Scientist: The target is a phage protein from Lactococcus: MTPKQKLLNDIKEGMTNGSVTLSVDIVIPDMPRKETVINHRDNFLVKHDYYEKAYDDSLRLLTNSEIRIASYRIGTNYVEVPE

The starting antibody Fv, numbered sequentially along each chain, is: VH: DVQLQESGPSLVKPSQTLSLTCSVTGDEFNVMPKSWIRKFPGNRLEYMGYVNLQGKAYYNPSLKSRISITRDTSKNQYYLDLNSVTTEDTATYYCANGLGTYWGQGTLVTVSA VL: DIVLTQSPATLSVTPGNSVSLSCRASQSVGNYLHWYQQKSHESPRLLIKAASTRASGIPSRFSGSGSGTDFTLSINSVETEDFGMYFCQQTYSDYVTFGGGTKLEIK

This is the structural model for those sequences.
Amino acid sequence: MTPKQKLLNDIKEGMTNGSVTLSVDIVIPDMPRKETVINHRDNFLVKHDYYEKAYDDSLRLLTNSEIRIASYRIGTNYVEVPE
Amino acid sequence: DVQLQESGPSLVKPSQTLSLTCSVTGDEFNVMPKSWIRKFPGNRLEYMGYVNLQGKAYYNPSLKSRISITRDTSKNQYYLDLNSVTTEDTATYYCANGLGTYWGQGTLVTVSA
Amino acid sequence: DIVLTQSPATLSVTPGNSVSLSCRASQSVGNYLHWYQQKSHESPRLLIKAASTRASGIPSRFSGSGSGTDFTLSINSVETEDFGMYFCQQTYSDYVTFGGGTKLEIK
């Protein structure tokens, strides 16, 4: 299962198991600190569809592969994404 | 491709607020910080500030009392407001994607009575 | 604030010769030091990111070196299109700063 497939599946599971927040940590190469983007469950479907369109199977941005999702948390489930 | 375009007035009177808009095209609006930078006569660059992916802004301390950088993600636009301008604010203003990765073409703003 | 000091302020060179431009930071910025070129009537463009990595489309005659506080931009065999302003920038701090610039001009 690719990192992208796992993220998309985890968001879908979060919709059904009552998870409240999705927190995504993004590496931007010209910054020393990761950027964290937090979404509440009302946005889970929108973010699912966005990640499906905008990222490759390794969770690197299609328009700039130096930008990647390094980790995410949904509910109590924390996942590190391999480089 | 990411494209950035500044828009707003070219002439502002002292004591007024300078308001500029940056329109971003391409699919990178919500995946990179968005910056404002200005170039003074005499070729000095000043980084004015940026807004991050969560919408938090970071400002040059010398401008902090009179600068505001905001965004509207539904319009793919972000904005500069600079209050209480003086002739020393005459500069070419650039919007930039990331912390300076891609730049707009710039807009000259003259502050004059 | 992290102050970036560029030297020399002006560098006159005959095309074909090589030059080095200096940027010194008032405190360590690791490798979060970037170089930009701005020609007359153009927007700045990124040359070197993270001290030593050429940006896409930048000719190999441009190279960057250094880390921490002392950084160098080198241009081998300067061409006529290279004349203009060169700026360093640090992004180590959330309070991003630029150096004062070096003007590269024809001798």

Colleague: The structures and binding changes are all a model's predictions, not measurements.

Scientist: What happens with VH L53N and VL Y32E?

Colleague: VH Leu53 rests against target Ile28, Glu35 and Val37, and VL Tyr32 against target Asp30, Met31 and Pro32. Predicted binding is weaker, so the starting design remains our reference. No reliable pose emerges, but both substitutions probably sacrifice nonpolar packing, and the glutamate may repel Asp30.

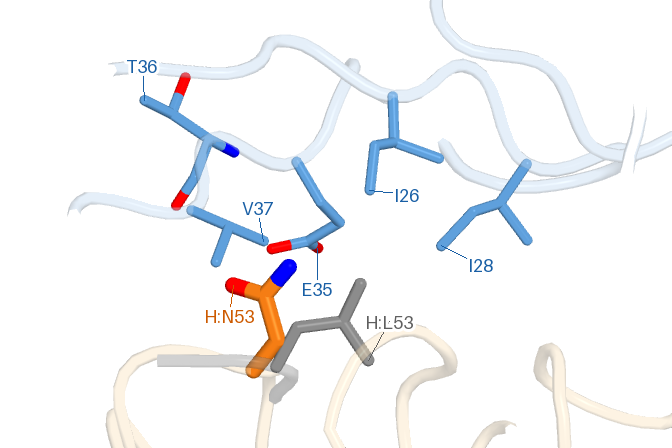
VH L53N, with the old side chain gray, the new one orange, and target Ile28, Glu35 and Val37 among the blue residues. Throughout, dashed lines are the polar contacts of just the one model drawn; only those that persist from model to model count as bonds in the text.

Scientist: And VL K49R/D94A?

Colleague: VL Lys49, in the framework, forms a salt bridge with target Glu66, and VL Asp94 forms one with target Arg33. The variant ranks far higher and becomes the reference. VL Arg49 bridges both Asp30 and Glu66, VL Ala94 only grazes Arg33, and VH Asn52 gains a hydrogen bond to target Glu35. Arginine's broad charged group plausibly suits the paired acids, though neither substitution is tested alone.

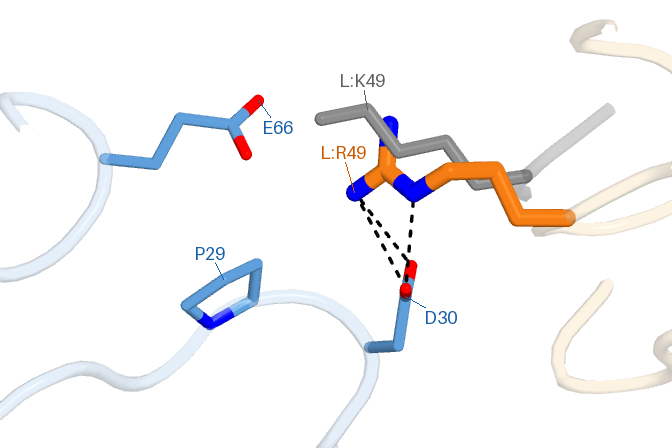
VL K49R beside target Pro29, Asp30 and Glu66.

Scientist: From there, what does VL Y32F do?

Colleague: It removes the hydroxyl from the ring covering target Asp30, Met31 and Pro32. The predicted loss is large, and the binding geometry is uncertain. The hydroxyl seems to matter, although the tyrosine's packing contacts don't explain why.

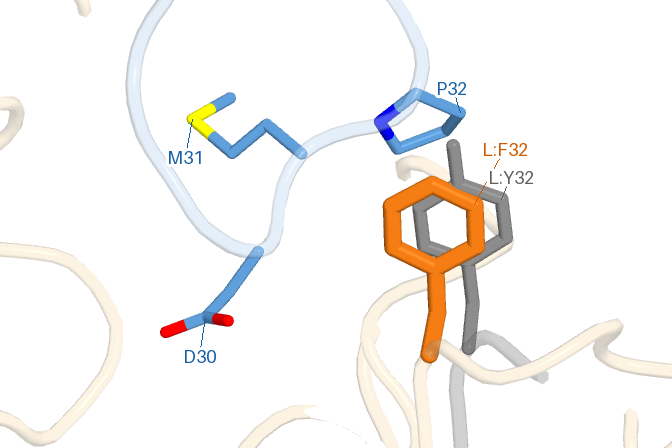
VL Y32F beside target Asp30, Met31 and Pro32.

Scientist: How about VL A50N/T91V?

Colleague: VL Ala50 lightly brushes target Asp30, while VL Thr91 hydrogen-bonds to that residue's backbone. The pair is predicted to diminish binding. VL Asn50 bonds to the backbone of target Pro29, and VL Val91 meets target Pro32 but lacks threonine's bonding hydroxyl. Other hydrogen bonds to Asp30 appear, yet VH Asn52 and Leu53 lose target Glu35 and Ile28, respectively. Those losses may outweigh the additions.

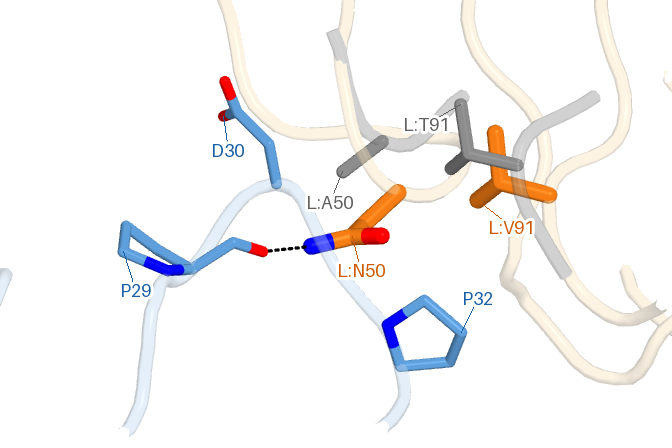
VL A50N/T91V with target Pro29, Asp30 and Pro32.

Scientist: What about VL R49M?

Colleague: That arginine pairs with target Asp30 and Glu66. Predicted binding is much weaker, with no dependable placement of the antibody. Methionine is long but uncharged, which suggests that these acids call for positive charge.

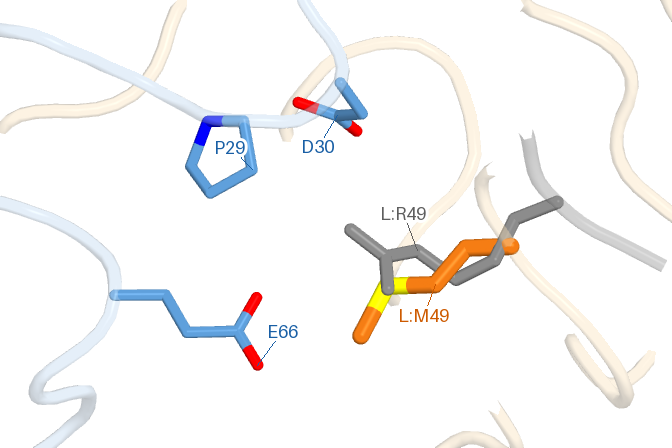
VL R49M near target Pro29, Asp30 and Glu66.

Scientist: How does VH V31I/Q54D fare?

Colleague: VH Val31 touches target Leu61. VH Gln54 lies against target strand residues Val37 and Ile38, hydrogen-bonding to the latter's backbone. The variant ranks far lower, and its contacts are unresolved. The shorter, charged aspartate may fail to make that bond, or the isoleucine may crowd its neighbours.

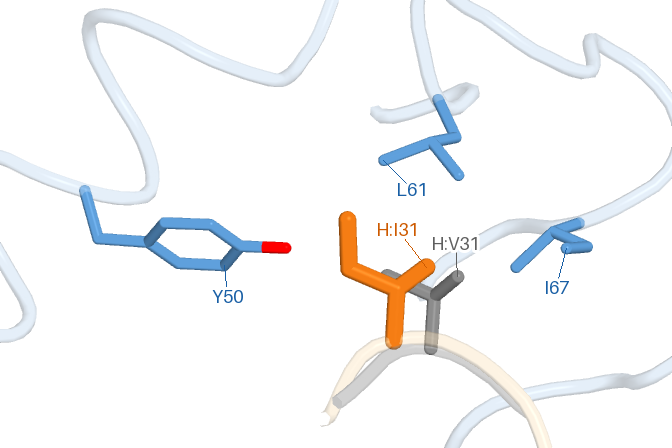
VH V31I near target Tyr50, Leu61 and Ile67.

Scientist: And VH M32I/Q54I?

Colleague: VH Met32 nestles against target Ile28 and Ile67, while VH Gln54 holds the strand at Ile38. This is predicted to be very harmful. There is no trustworthy pose, but isoleucine's branched side chain can reproduce neither methionine's flexibility nor glutamine's hydrogen bond, and either could matter.

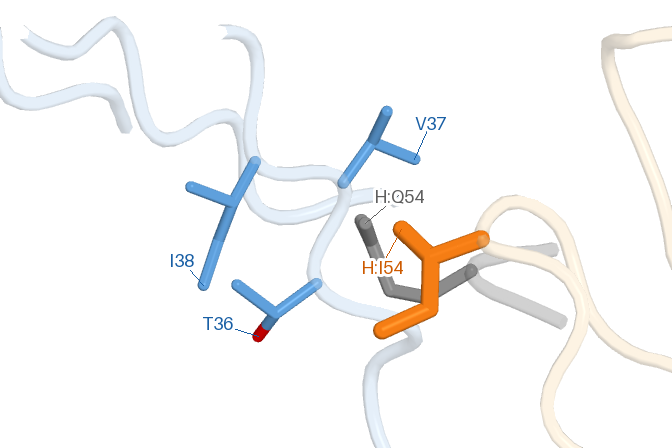
VH Q54I alongside target Thr36, Val37 and Ile38.

Scientist: What comes of VL Y32S/S93T?

Colleague: VL Tyr32 covers the target loop from Asp30 to Pro32, whereas VL Ser93 scarcely reaches target Arg33. Predicted binding is far weaker, and the arrangement is unclear. Losing the tyrosine is the likelier cause, since even phenylalanine fails to stand in for it, but the threonine could contribute.

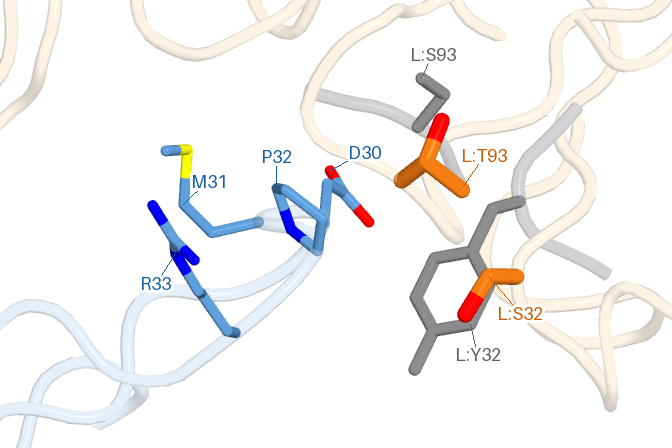
VL Y32S/S93T with target Asp30, Met31, Pro32 and Arg33.

Scientist: What about VH P33W/Y50I?

Colleague: VH Pro33 sits against target Ile28 and Met31, and VH Tyr50 skims target Met31 and Glu35. The result is a large predicted loss. The model settles on no convincing complex. Tryptophan may be too bulky for proline's space, though its effect can't be separated from removing the tyrosine.

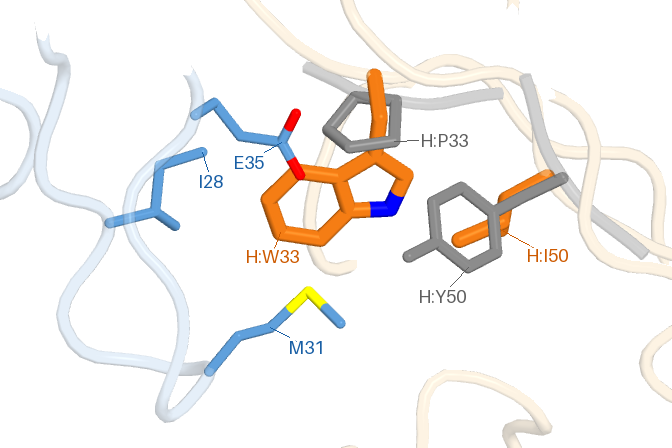
VH P33W/Y50I near target Ile28, Met31 and Glu35.

Scientist: And VH P33Q alone, replacing that proline against target Ile28 and Met31?

Colleague: It ranks lower. The glutamine hydrogen-bonds to target Glu35, but the proline's packing disappears, and VH Met32 loses Ile28 too. A new polar bond apparently doesn't repay the loss of a compact nonpolar fit.

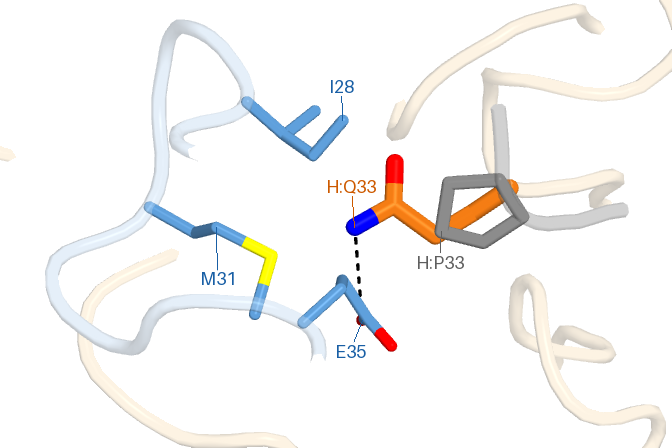
VH P33Q with target Ile28, Met31 and Glu35.

Scientist: What does VH L53I do?

Colleague: The leucine contacts target Ile28, Glu35 and Val37. The substitution is predicted to be harmless, with no clear gain, so the reference keeps leucine. Isoleucine reaches the same three residues, although VH Pro33 loses target Met31. A similarly sized aliphatic side chain seems sufficient here.

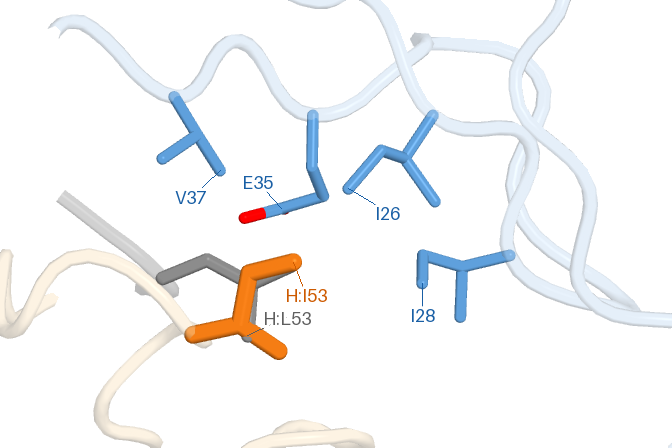
VH L53I among target Ile26, Ile28, Glu35 and Val37.

Scientist: How about VH L53Y with VL R49Q?

Colleague: The leucine occupies that same largely nonpolar patch, and the arginine bridges target Asp30 and Glu66. Together the substitutions are predicted to diminish binding sharply, leaving no credible pose. Losing the charge could be enough, as VL R49M suggests, so this says little about the tyrosine.

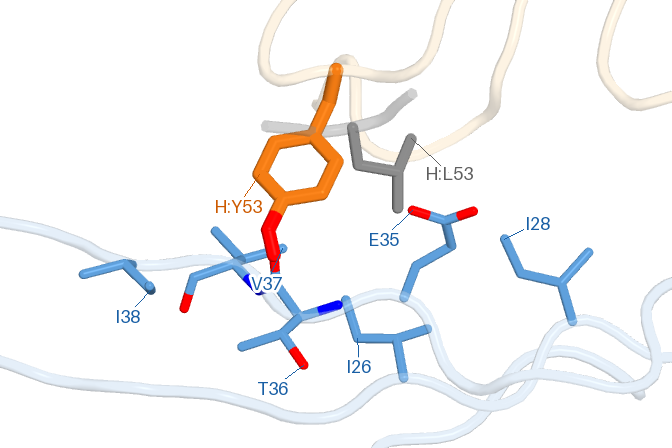
VH L53Y near target Ile28, Glu35 and Val37.

Scientist: What happens with VH T101R and VL L33F?

Colleague: Neither original residue has a lasting contact with the target. Predicted binding is stronger, and both substitutions enter the reference. VH Arg101 lies against target Pro29 and forms salt bridges with Asp30 and Glu66, while VL Phe33 makes no consistent contact. Nearby packing shifts toward target Pro29 and Pro32, with some lost at Ile28 and Met31. A second arginine at the acids is the likely reason, though an indirect effect of the phenylalanine remains possible.

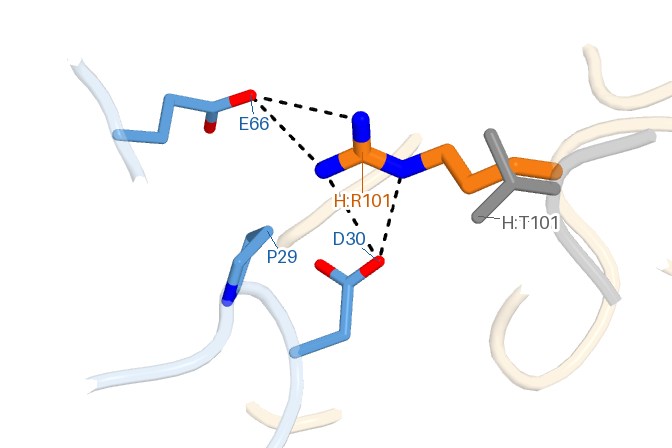
VH T101R beside target Pro29, Asp30 and Glu66.

Scientist: And VH Q54Y with VL A94P?

Colleague: VH Gln54 contacts target Val37 and bonds to the Ile38 backbone, while VL Ala94 hardly meets target Arg33. This ranks far below the reference. The tyrosine only brushes target Glu35 and Thr36, and the proline remains peripheral. VH Phe29 picks up target Tyr50, but VH Val31 loses target Leu61. A looser hold on the strand may be responsible, or proline may distort CDR-L3.

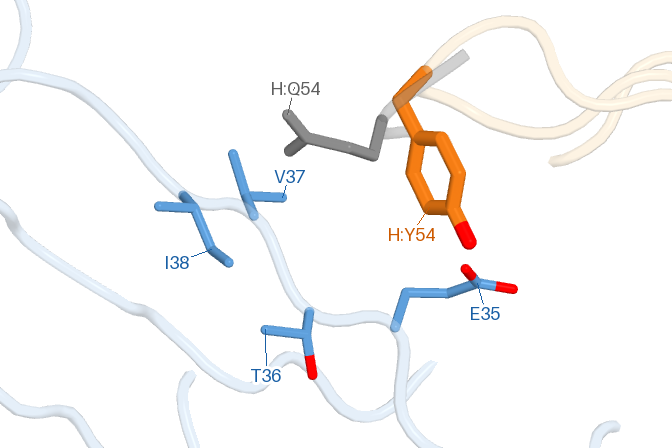
VH Q54Y alongside target Glu35, Thr36, Val37 and Ile38.

Scientist: What about VH L99F?

Colleague: This CDR-H3 leucine leans on target Met31. The substitution is predicted to boost binding and is carried forward. Phenylalanine spans both Asp30 and Met31, although VH Tyr50 loses contact with Met31 and VL Arg49 loses its bridge to Asp30. The broader ring probably covers this loop more fully.

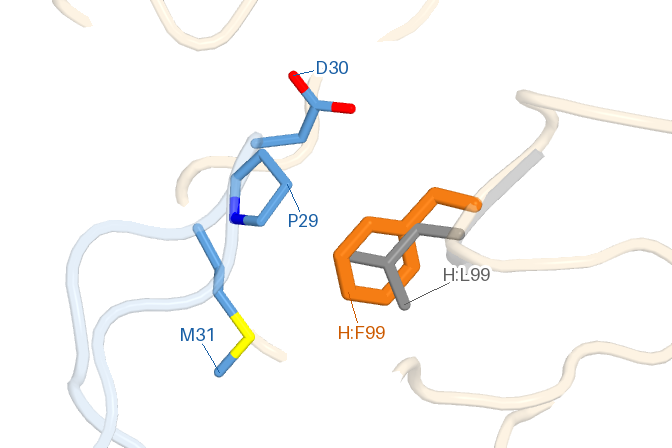
VH L99F with target Pro29, Asp30 and Met31.

Scientist: How does VL H34N compare?

Colleague: The histidine rests against target Asp30. Predicted binding is essentially unchanged, so the reference stays. Asparagine makes only a glancing contact, while VL Arg49 regains its bridge to Asp30, perhaps compensating.

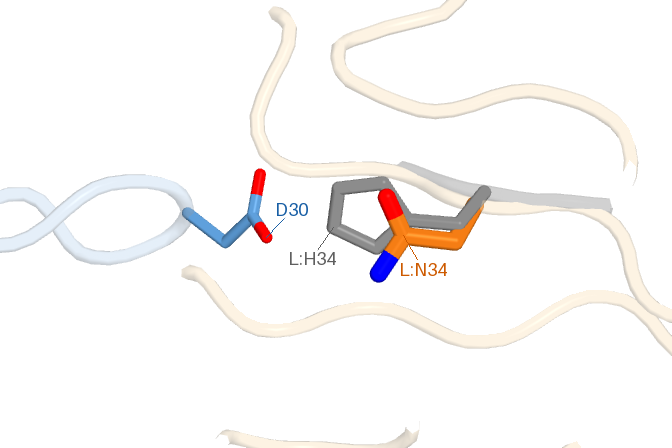
VL H34N beside target Asp30.

Scientist: And VL Y92F?

Colleague: VL Tyr92 lies against target Pro32 and uses its own backbone to hydrogen-bond with target Arg33. The variant ranks about level and isn't adopted. Phenylalanine preserves both interactions, so this hydroxyl appears dispensable, unlike that of VL Tyr32.

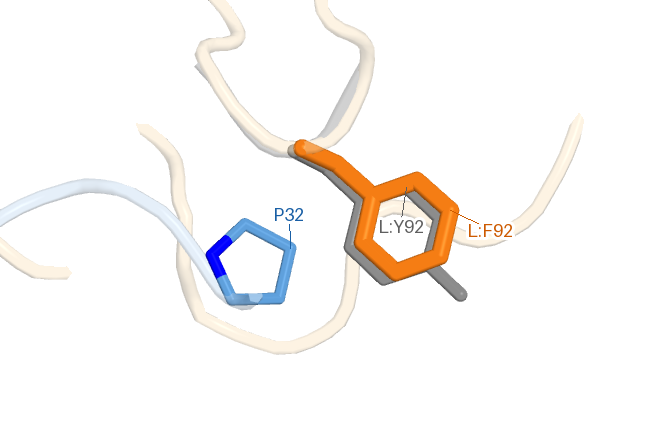
VL Y92F beside target Pro32.

Scientist: What does VL T91S/Y92L do?

Colleague: VL Thr91 bonds to the backbone of target Asp30, and VL Tyr92 engages target Pro32 and Arg33. Predicted binding is much weaker. The new residues keep those interactions, so their contacts don't explain it. Elsewhere, VH Met32 loses target Pro29 and VH Phe99 loses Asp30, though VL Arg49 recovers its Asp30 bridge. The smaller side chains may support the surrounding interface less well.

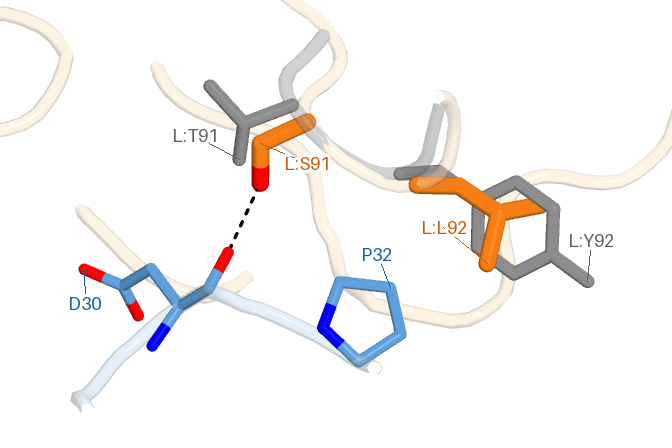
VL T91S/Y92L with target Asp30 and Pro32.

Scientist: Which design ranks highest overall?

Colleague: The one carrying VH L99F/T101R and VL L33F/K49R/D94A, with predicted binding far stronger than at the start: VH: DVQLQESGPSLVKPSQTLSLTCSVTGDEFNVMPKSWIRKFPGNRLEYMGYVNLQGKAYYNPSLKSRISITRDTSKNQYYLDLNSVTTEDTATYYCANGFGRYWGQGTLVTVSA VL: DIVLTQSPATLSVTPGNSVSLSCRASQSVGNYFHWYQQKSHESPRLLIRAASTRASGIPSRFSGSGSGTDFTLSINSVETEDFGMYFCQQTYSAYVTFGGGTKLEIK

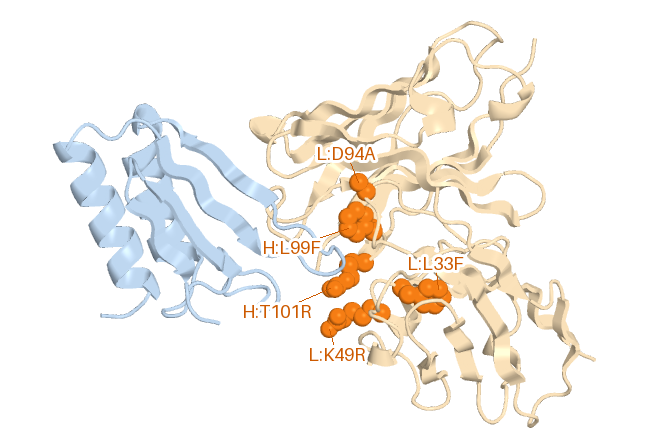
The whole final complex, with the target pale blue, the binder pale orange and side chains that differ from the start as orange spheres.

Scientist: So what does this target want from a binder?

Colleague: The predictions favor positive charge facing target Asp30 and Glu66, supplied by arginines at VL 49 and VH 101. They also favor aromatic cover over the target loop from Asp30 to Pro32: phenylalanine at VH 99, tyrosine specifically at VL 32, and either ring at VL 92. Hydrogen bonds from VL Thr91 and the backbone of VL 92 accompany that packing.

Around target Ile28, Val37, Leu61 and Ile67, they favor modestly sized nonpolar residues: VH Val31, Met32 and Pro33, with leucine or isoleucine at VH 53. VH Glu28 and Asn52 add hydrogen bonds to target Thr63 and Glu35, though neither is varied. VH Gln54 looks worth keeping, but it is only ever replaced alongside another residue, and in the final model it retains just its Val37 contact.

The predictions argue against neutralizing VL Arg49, replacing VL Tyr32, enlarging VH Pro33 or shrinking VL 91 and 92 together. They also caution against giving up close nonpolar packing for an extra hydrogen bond.